The target is a PD-(D/E)XK endonuclease-like domain-containing protein from Devosia sp.

Target sequence: MIGLSLHALLQYLAPYEAGDRGDIADNALLQLLPAHPQYHQSIRDKALSILSGPDAKLLFGKNSRAELPIFVYGENDLNPIQIIGRVDRTIVSNDEVLLVDFKSNATPPASELHVSGPYLTQMGLYLRCGQKLFPEHKVSTALYWTSTQNLMMLSNELLLNTTSTFNIT

Starting binder: MSKEIKELIKKIVKTAQTIIVALFLEDDKKLKKAIKRLKELLKEIKEAMKREGASEQLRNIYNSFIKPLELVLERLSR

Modelled complex:
Amino acid sequence: MIGLSLHALLQYLAPYEAGDRGDIADNALLQLLPAHPQYHQSIRDKALSILSGPDAKLLFGKNSRAELPIFVYGENDLNPIQIIGRVDRTIVSNDEVLLVDFKSNATPPASELHVSGPYLTQMGLYLRCGQKLFPEHKVSTALYWTSTQNLMMLSNELLLNTTSTFNIT
Amino acid sequence: MSKEIKELIKKIVKTAQTIIVALFLEDDKKLKKAIKRLKELLKEIKEAMKREGASEQLRNIYNSFIKPLELVLERLSR
Repeated sequence: MIGLSLHALLQYLAPYEAGDRGDIADNALLQLLPAHPQYHQSIRDKALSILSGPDAKLLFGKNSRAELPIFVYGENDLNPIQIIGRVDRTIVSNDEVLLVDFKSNATPPASELHVSGPYLTQMGLYLRCGQKLFPEHKVSTALYWTSTQNLMMLSNELLLNTTSTFNIT
Repeated sequence: MSKEIKELIKKIVKTAQTIIVALFLEDDKKLKKAIKRLKELLKEIKEAMKREGASEQLRNIYNSFIKPLELVLERLSR
């Protein structure tokens, strides 16, 4: 609930100038979380901190696109894999693509080796689909832990091993 | 699902992939061509669904994928 409101607020505020974001955030939170005004200030302050933080230019700059849809049709009809999700941020540069998903866990893991299996599976599927979408780019992935404002790169080897049993064509 | 519908879904997925790549690479010619092709494919699959009915699997694909794709296409056509 709070994490979803924070993620939506980040995506909504990103196009606006820094000086305008505070008032816009207040109005948006009335719509996003009307029943819990006691959380509005903390969510707003976290969003503004992230948008002015050291990763903001990467995550929300000119090369970043929000909400890349991920969709696949598997050839195996017995259990076709239809991965439909939205990557929070996709950053496209010359020959590289970075896929980033926001996570709002209160206590993030210390390293990729301690990231939960479901998160690794999600990001591994994003990696495999991203490689198909951008075959001429080097595709990488990261988790952005909003609670600690930490960008955690995930190794392709770990993600491909985690999803080795998935057939994505 | 029938073979016809399966093939239409595959074409729709690939065309949607082309649109995404065209948007990210800012290739307006590729984007316009892919949008036109997607509109034709969406019409074809709706007609096929009317003729054959929709299985539970097809209804799930339609609601989770094709419906959202139509909304995106509507915005891109403005």

Every structure and binding effect described here is inferred by computation, and none is measured.

What does F24A+P68Y do to the starting binder, whose F24 lies against target R65, L68, T90 and V92 and whose P68 has no steady partner? Predicted affinity rises sharply, and this candidate becomes the parent for the next swaps. The pose shifts: A24 makes a backbone hydrogen bond to target R65 and touches L68 and F134, while Y68 hydrogen-bonds to the backbone of target I70 and G85 and meets F71 and I84. Less bulk at one site and a new ring at the other may seat the helices better.

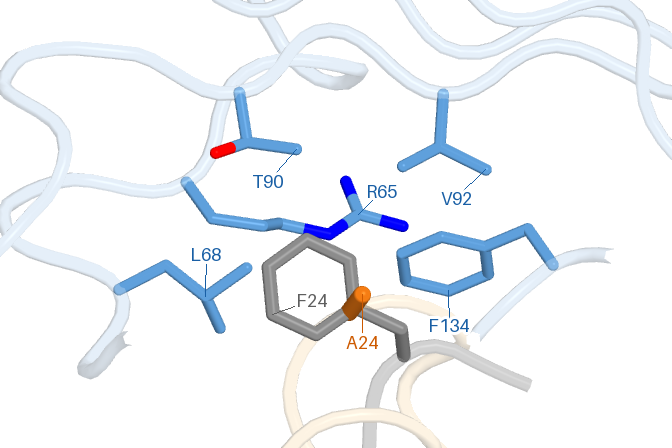
F24A with target R65, L68, T90, V92 and F134, showing the old side chain in gray, the new in orange and target residues in blue. In every panel, a dashed line is a polar contact in that particular model; the text goes by what most predictions agree on, which may be fewer bonds.

How does K10L+A16E+L25V fare, given that binder K10 grazes target E75, A16 rests on F71, and L25 brushes R65, V92, F134 and H137? It scores far below the parent. In a different pose, L10 meets target I83, E16 pairs with R86, and V25 touches F134. A charge beside the target's F71 ring may disfavor the original placement.

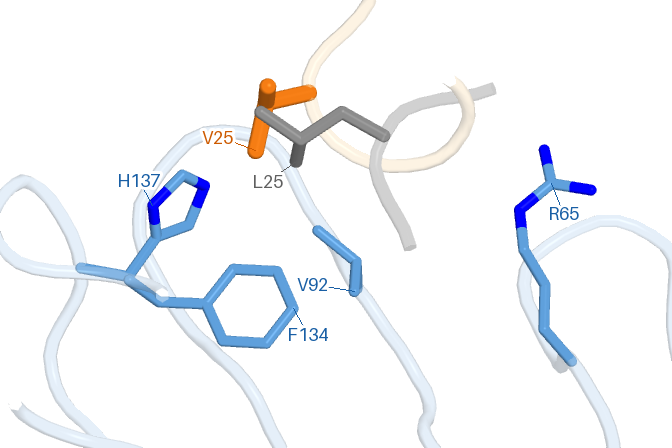
L25V with target R65, V92, F134 and H137.

What follows from I20V+A24R+L25I, where binder I20 contacts target L68, P69, F71 and L133, A24 sits by R65, L68 and F134, and L25 skims F134 and its neighbors? Predicted affinity falls steeply, and no reliable pose emerges. A long, positive side chain beside target R65 is one plausible cause.

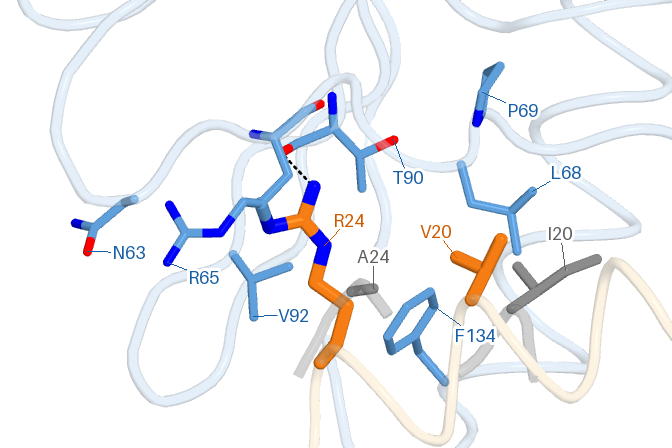
A24R and I20V with target R65, L68, P69 and F134.

Binder Q17 touches target F71 and L133, and R75 lies near target R86, so what does Q17A+R75Y bring? Predicted affinity increases, and both swaps are kept. A17 only grazes target L133, while Y75 settles on target E67 and P69. Replacing repulsion between arginines with ring packing probably helps, though the alanine may contribute.

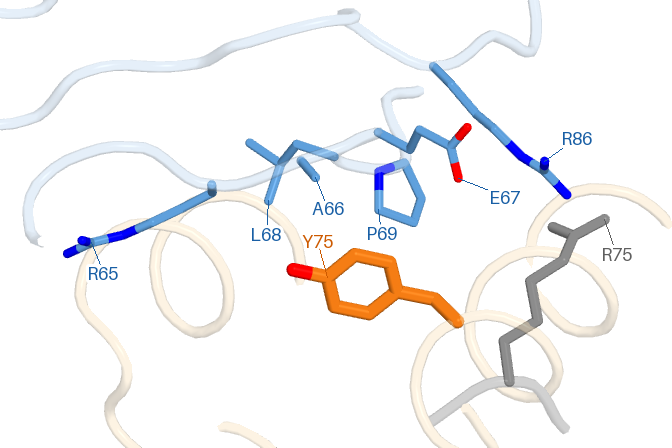
R75Y with target E67, L68, P69 and R86.

What about L23M+N60Q+E74P, when binder L23 covers target L68 and P69, N60 brushes Q82, and E74 forms a salt bridge with R86? The candidate scores about level with the parent, which stays. M23 and Q60 keep the same partners, and P74 has none. The salt bridge seems dispensable, although small changes elsewhere could offset its loss.

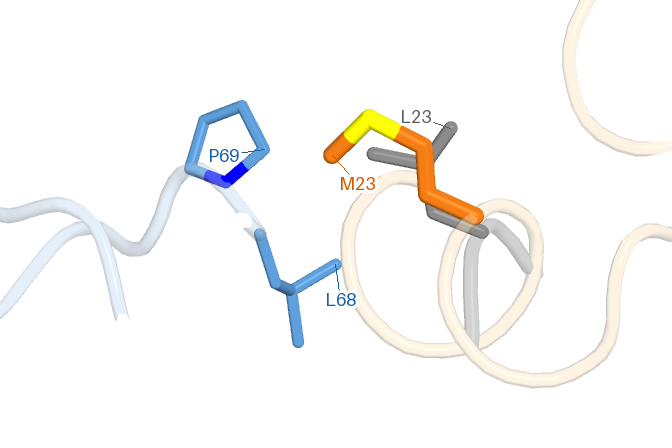
L23M with target L68 and P69.

With binder A16 now just grazing target F71 and I61 resting on Y73, how does A16P+I61T compare? It is much less likely to bind, by the model. P16 contacts target F71 and T61 hydrogen-bonds to Q82. These gains may not repay a proline inside the first helix and lost hydrophobic contact with target Y73.

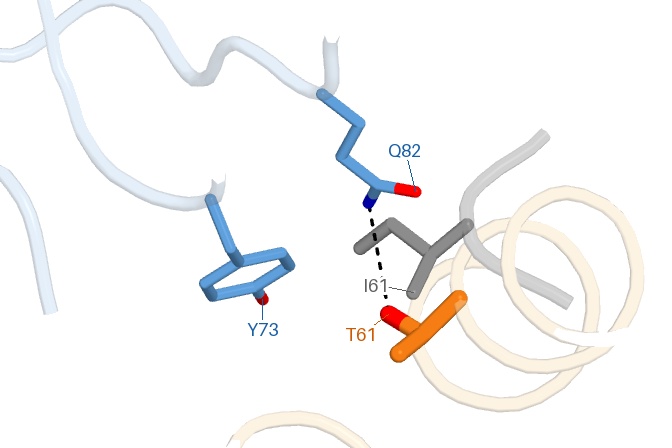
I61T with target Y73 and Q82.

Where does I20H+A24I+K67R land, given that binder I20 touches target I70 and L133, A24 meets R65 and F134, and K67 lies on I84? It scores far below the parent, with no dependable pose. Histidine may be too polar for its hydrophobic surroundings, or isoleucine too bulky at binder position 24.

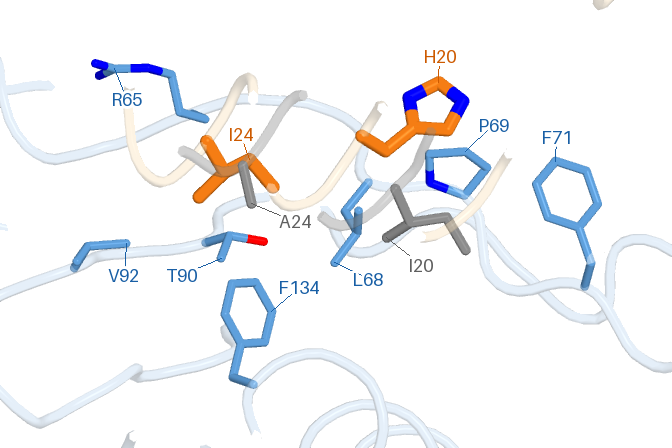
A24I and I20H with target R65, L68, P69, F71 and F134.

What happens with I20M+K67E+E74A, which replaces binder residues touching target I70 and L133, I84, and R86, respectively? The candidate is predicted to bind more tightly and becomes the parent. M20 reaches target I70, F71, C129 and L133, binder E67 still lies on target I84, and A74 gives up the salt bridge. Flexible methionine plausibly fills the hydrophobic patch better, but its share of the gain is not isolated.

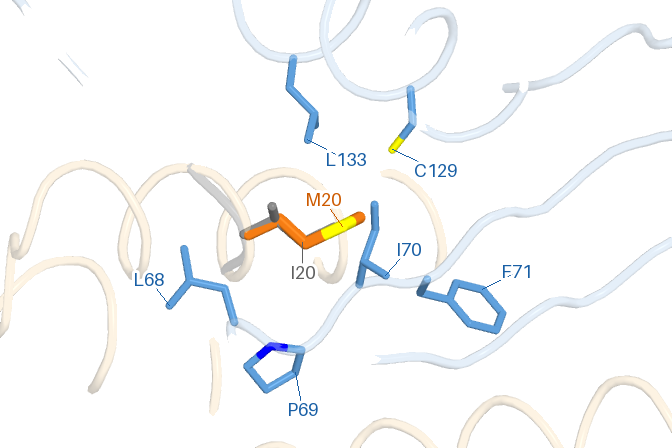
I20M with target I70, F71, C129 and L133.

Binder L25 now rests on target F134, and S64 on F71 and Q82, so what comes of L25A+S64G? Predicted affinity decreases greatly. The binder adopts another pose, with A25 grazing target N94 and G64 grazing R86. Both swaps remove packing, and glycine may also loosen the third helix.

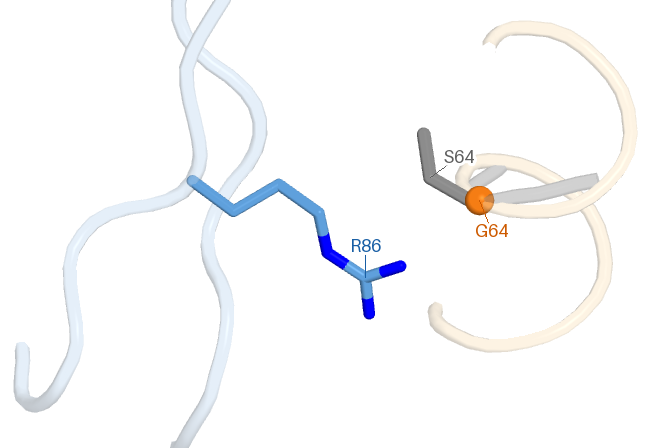
S64G with target R86, the old binder overlaid on the new pose.

How does L25G+L71E+Y75W perform, where binder L25 meets target F134, L71 meets P69 and R86, and Y75 spans target E67, L68 and P69? It is predicted to bind far more weakly. G25 has no steady partner, E71 forms a salt bridge with target R86, and W75 hydrogen-bonds to the backbone of target A66 and E67 while covering L68 and P69. The new polar bonds apparently cannot replace the leucines' packing.

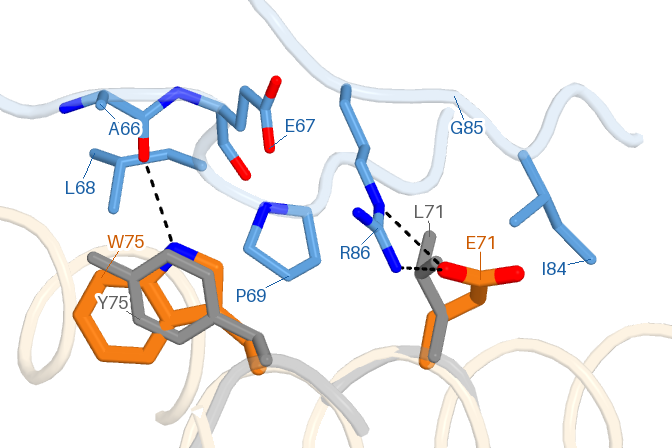
Y75W and L71E with target A66, E67, L68, P69 and R86.

What is the effect of F65L+Y68V, when binder F65 touches target F71 and Y73, and Y68 lies across target P69, I70, F71 and I84? Predicted affinity falls a long way. L65 merely brushes target I81, and V68 contacts target F71 and I83. The smaller side chains probably cannot cover this strand surface as the rings do.

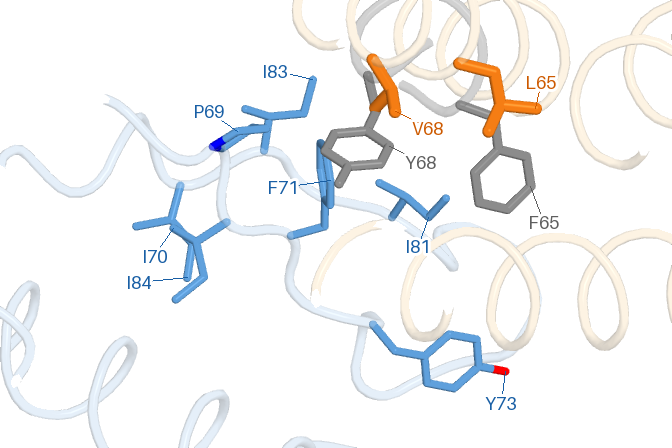
Y68V and F65L with target P69, I70, F71, Y73 and I84.

Binder V13 contacts target Y73 and T169, A17 skims L133, and L71 meets P69 and R86, so how does V13L+A17L+L71N do? The model finds it far less likely to bind and gives no trustworthy pose. Crowding along the first helix or lost hydrophobic packing at binder position 71 could be responsible.

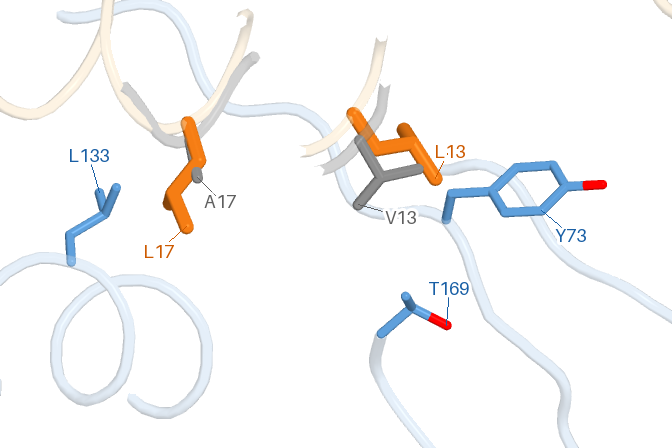
V13L and A17L with target Y73, L133 and T169.

And V13M+L23V+F65I, with binder V13 on target Y73 and T169, L23 on L68 and P69, and F65 on F71 and Y73? This candidate scores below the parent. M13 trades target T169 for F71, V23 keeps only target L68, and I65 keeps only target F71. Shorter reach at binder positions 23 and 65 may explain the decline.

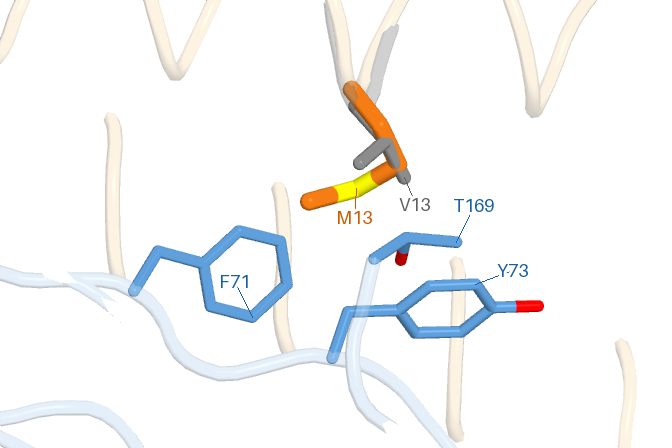
V13M with target F71, Y73 and T169.

What does I61W+Y68F+Y75F change, given binder I61 against target Y73, Y68 against P69, I70, F71 and I84, and Y75 against target E67, L68 and P69? Predicted affinity decreases. W61 and F75 keep their partners, but F68 loses target I84, binder M20 loses C129, and binder F65 loses Y73. The tryptophan may crowd its neighbors, or the tyrosine hydroxyls may matter.

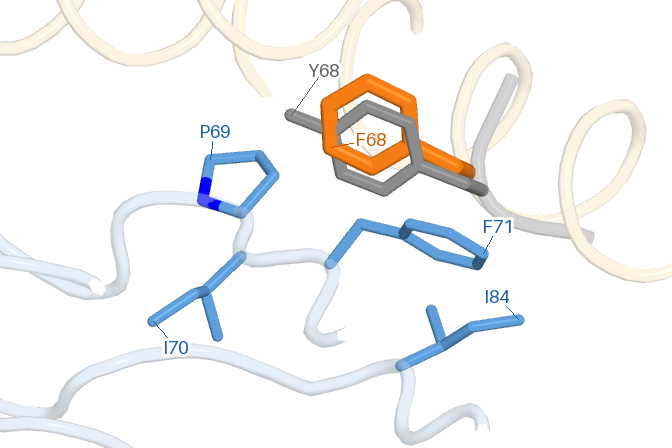
Y68F with target P69, I70, F71 and I84.

How does A17F+E67M+L71I turn out, where binder A17 grazes target L133, binder E67 lies on I84, and L71 touches P69 and R86? It is predicted to bind more weakly. F17 meets target K132 and L133, M67 stays on I84, and I71 adds I84. However, binder V21 loses target L133 and F134, and I61 loses Y73, suggesting that the added bulk displaces neighboring residues.

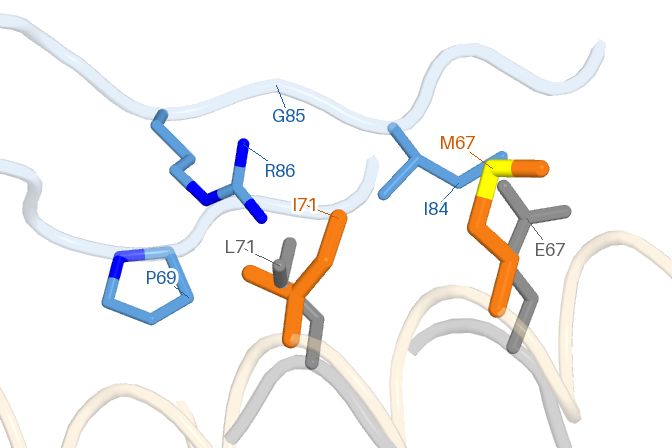
L71I and E67M with target P69, I84, G85 and R86.

What results from L23R+I61M, when binder L23 rests on target L68 and P69 and I61 on Y73? The candidate scores far below the parent, and its pose is unresolved. A charge on that hydrophobic patch is a reasonable suspect, though the methionine cannot be excluded.

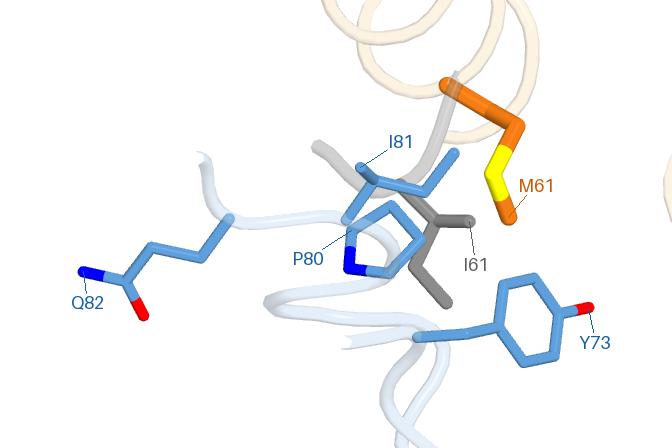
I61M with target Y73, P80, I81 and Q82.

The best design overall carries F24A+P68Y, Q17A+R75Y and I20M+K67E+E74A, and its predicted affinity is far above that of the starting binder.

Final sequence: MSKEIKELIKKIVKTAATIMVALALEDDKKLKKAIKRLKELLKEIKEAMKREGASEQLRNIYNSFIEYLELVLAYLSR

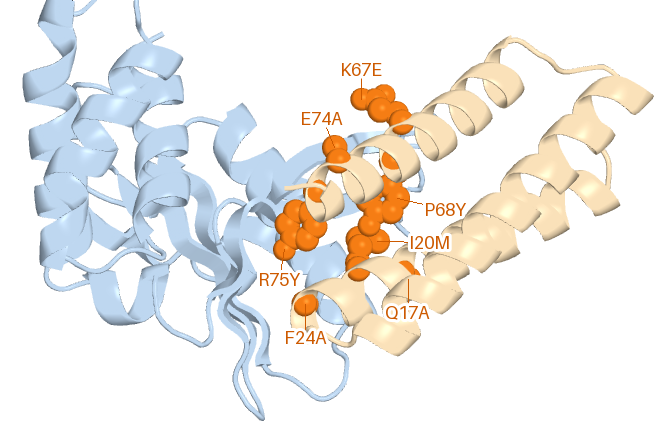
The final complex, with the target in pale blue, the binder in pale orange and side chains that differ from the start as orange spheres.

The predictions favor broad hydrophobic packing on the target's strand from R65 to Y73, on I84, and on C129, L133 and F134. Because the swaps come in groups, each preference is tentative. In the binder's first helix, they favor valine at 13, methionine at 20, leucine or methionine at 23, leucine at 25, and small alanines at 17 and 24, with loop residue E26 pairing with target R65. In the third helix, they favor isoleucine at 61, serine at 64, phenylalanine at 65, tyrosines at 68 and 75, and leucine at 71.

Salt bridges to target R86 appear unnecessary. The predictions argue against bulk at binder positions 17 and 24, charged or polar side chains at 20, 23 and 71, smaller replacements for the rings at 65 and 68, and proline or glycine in the middle of the binding helices.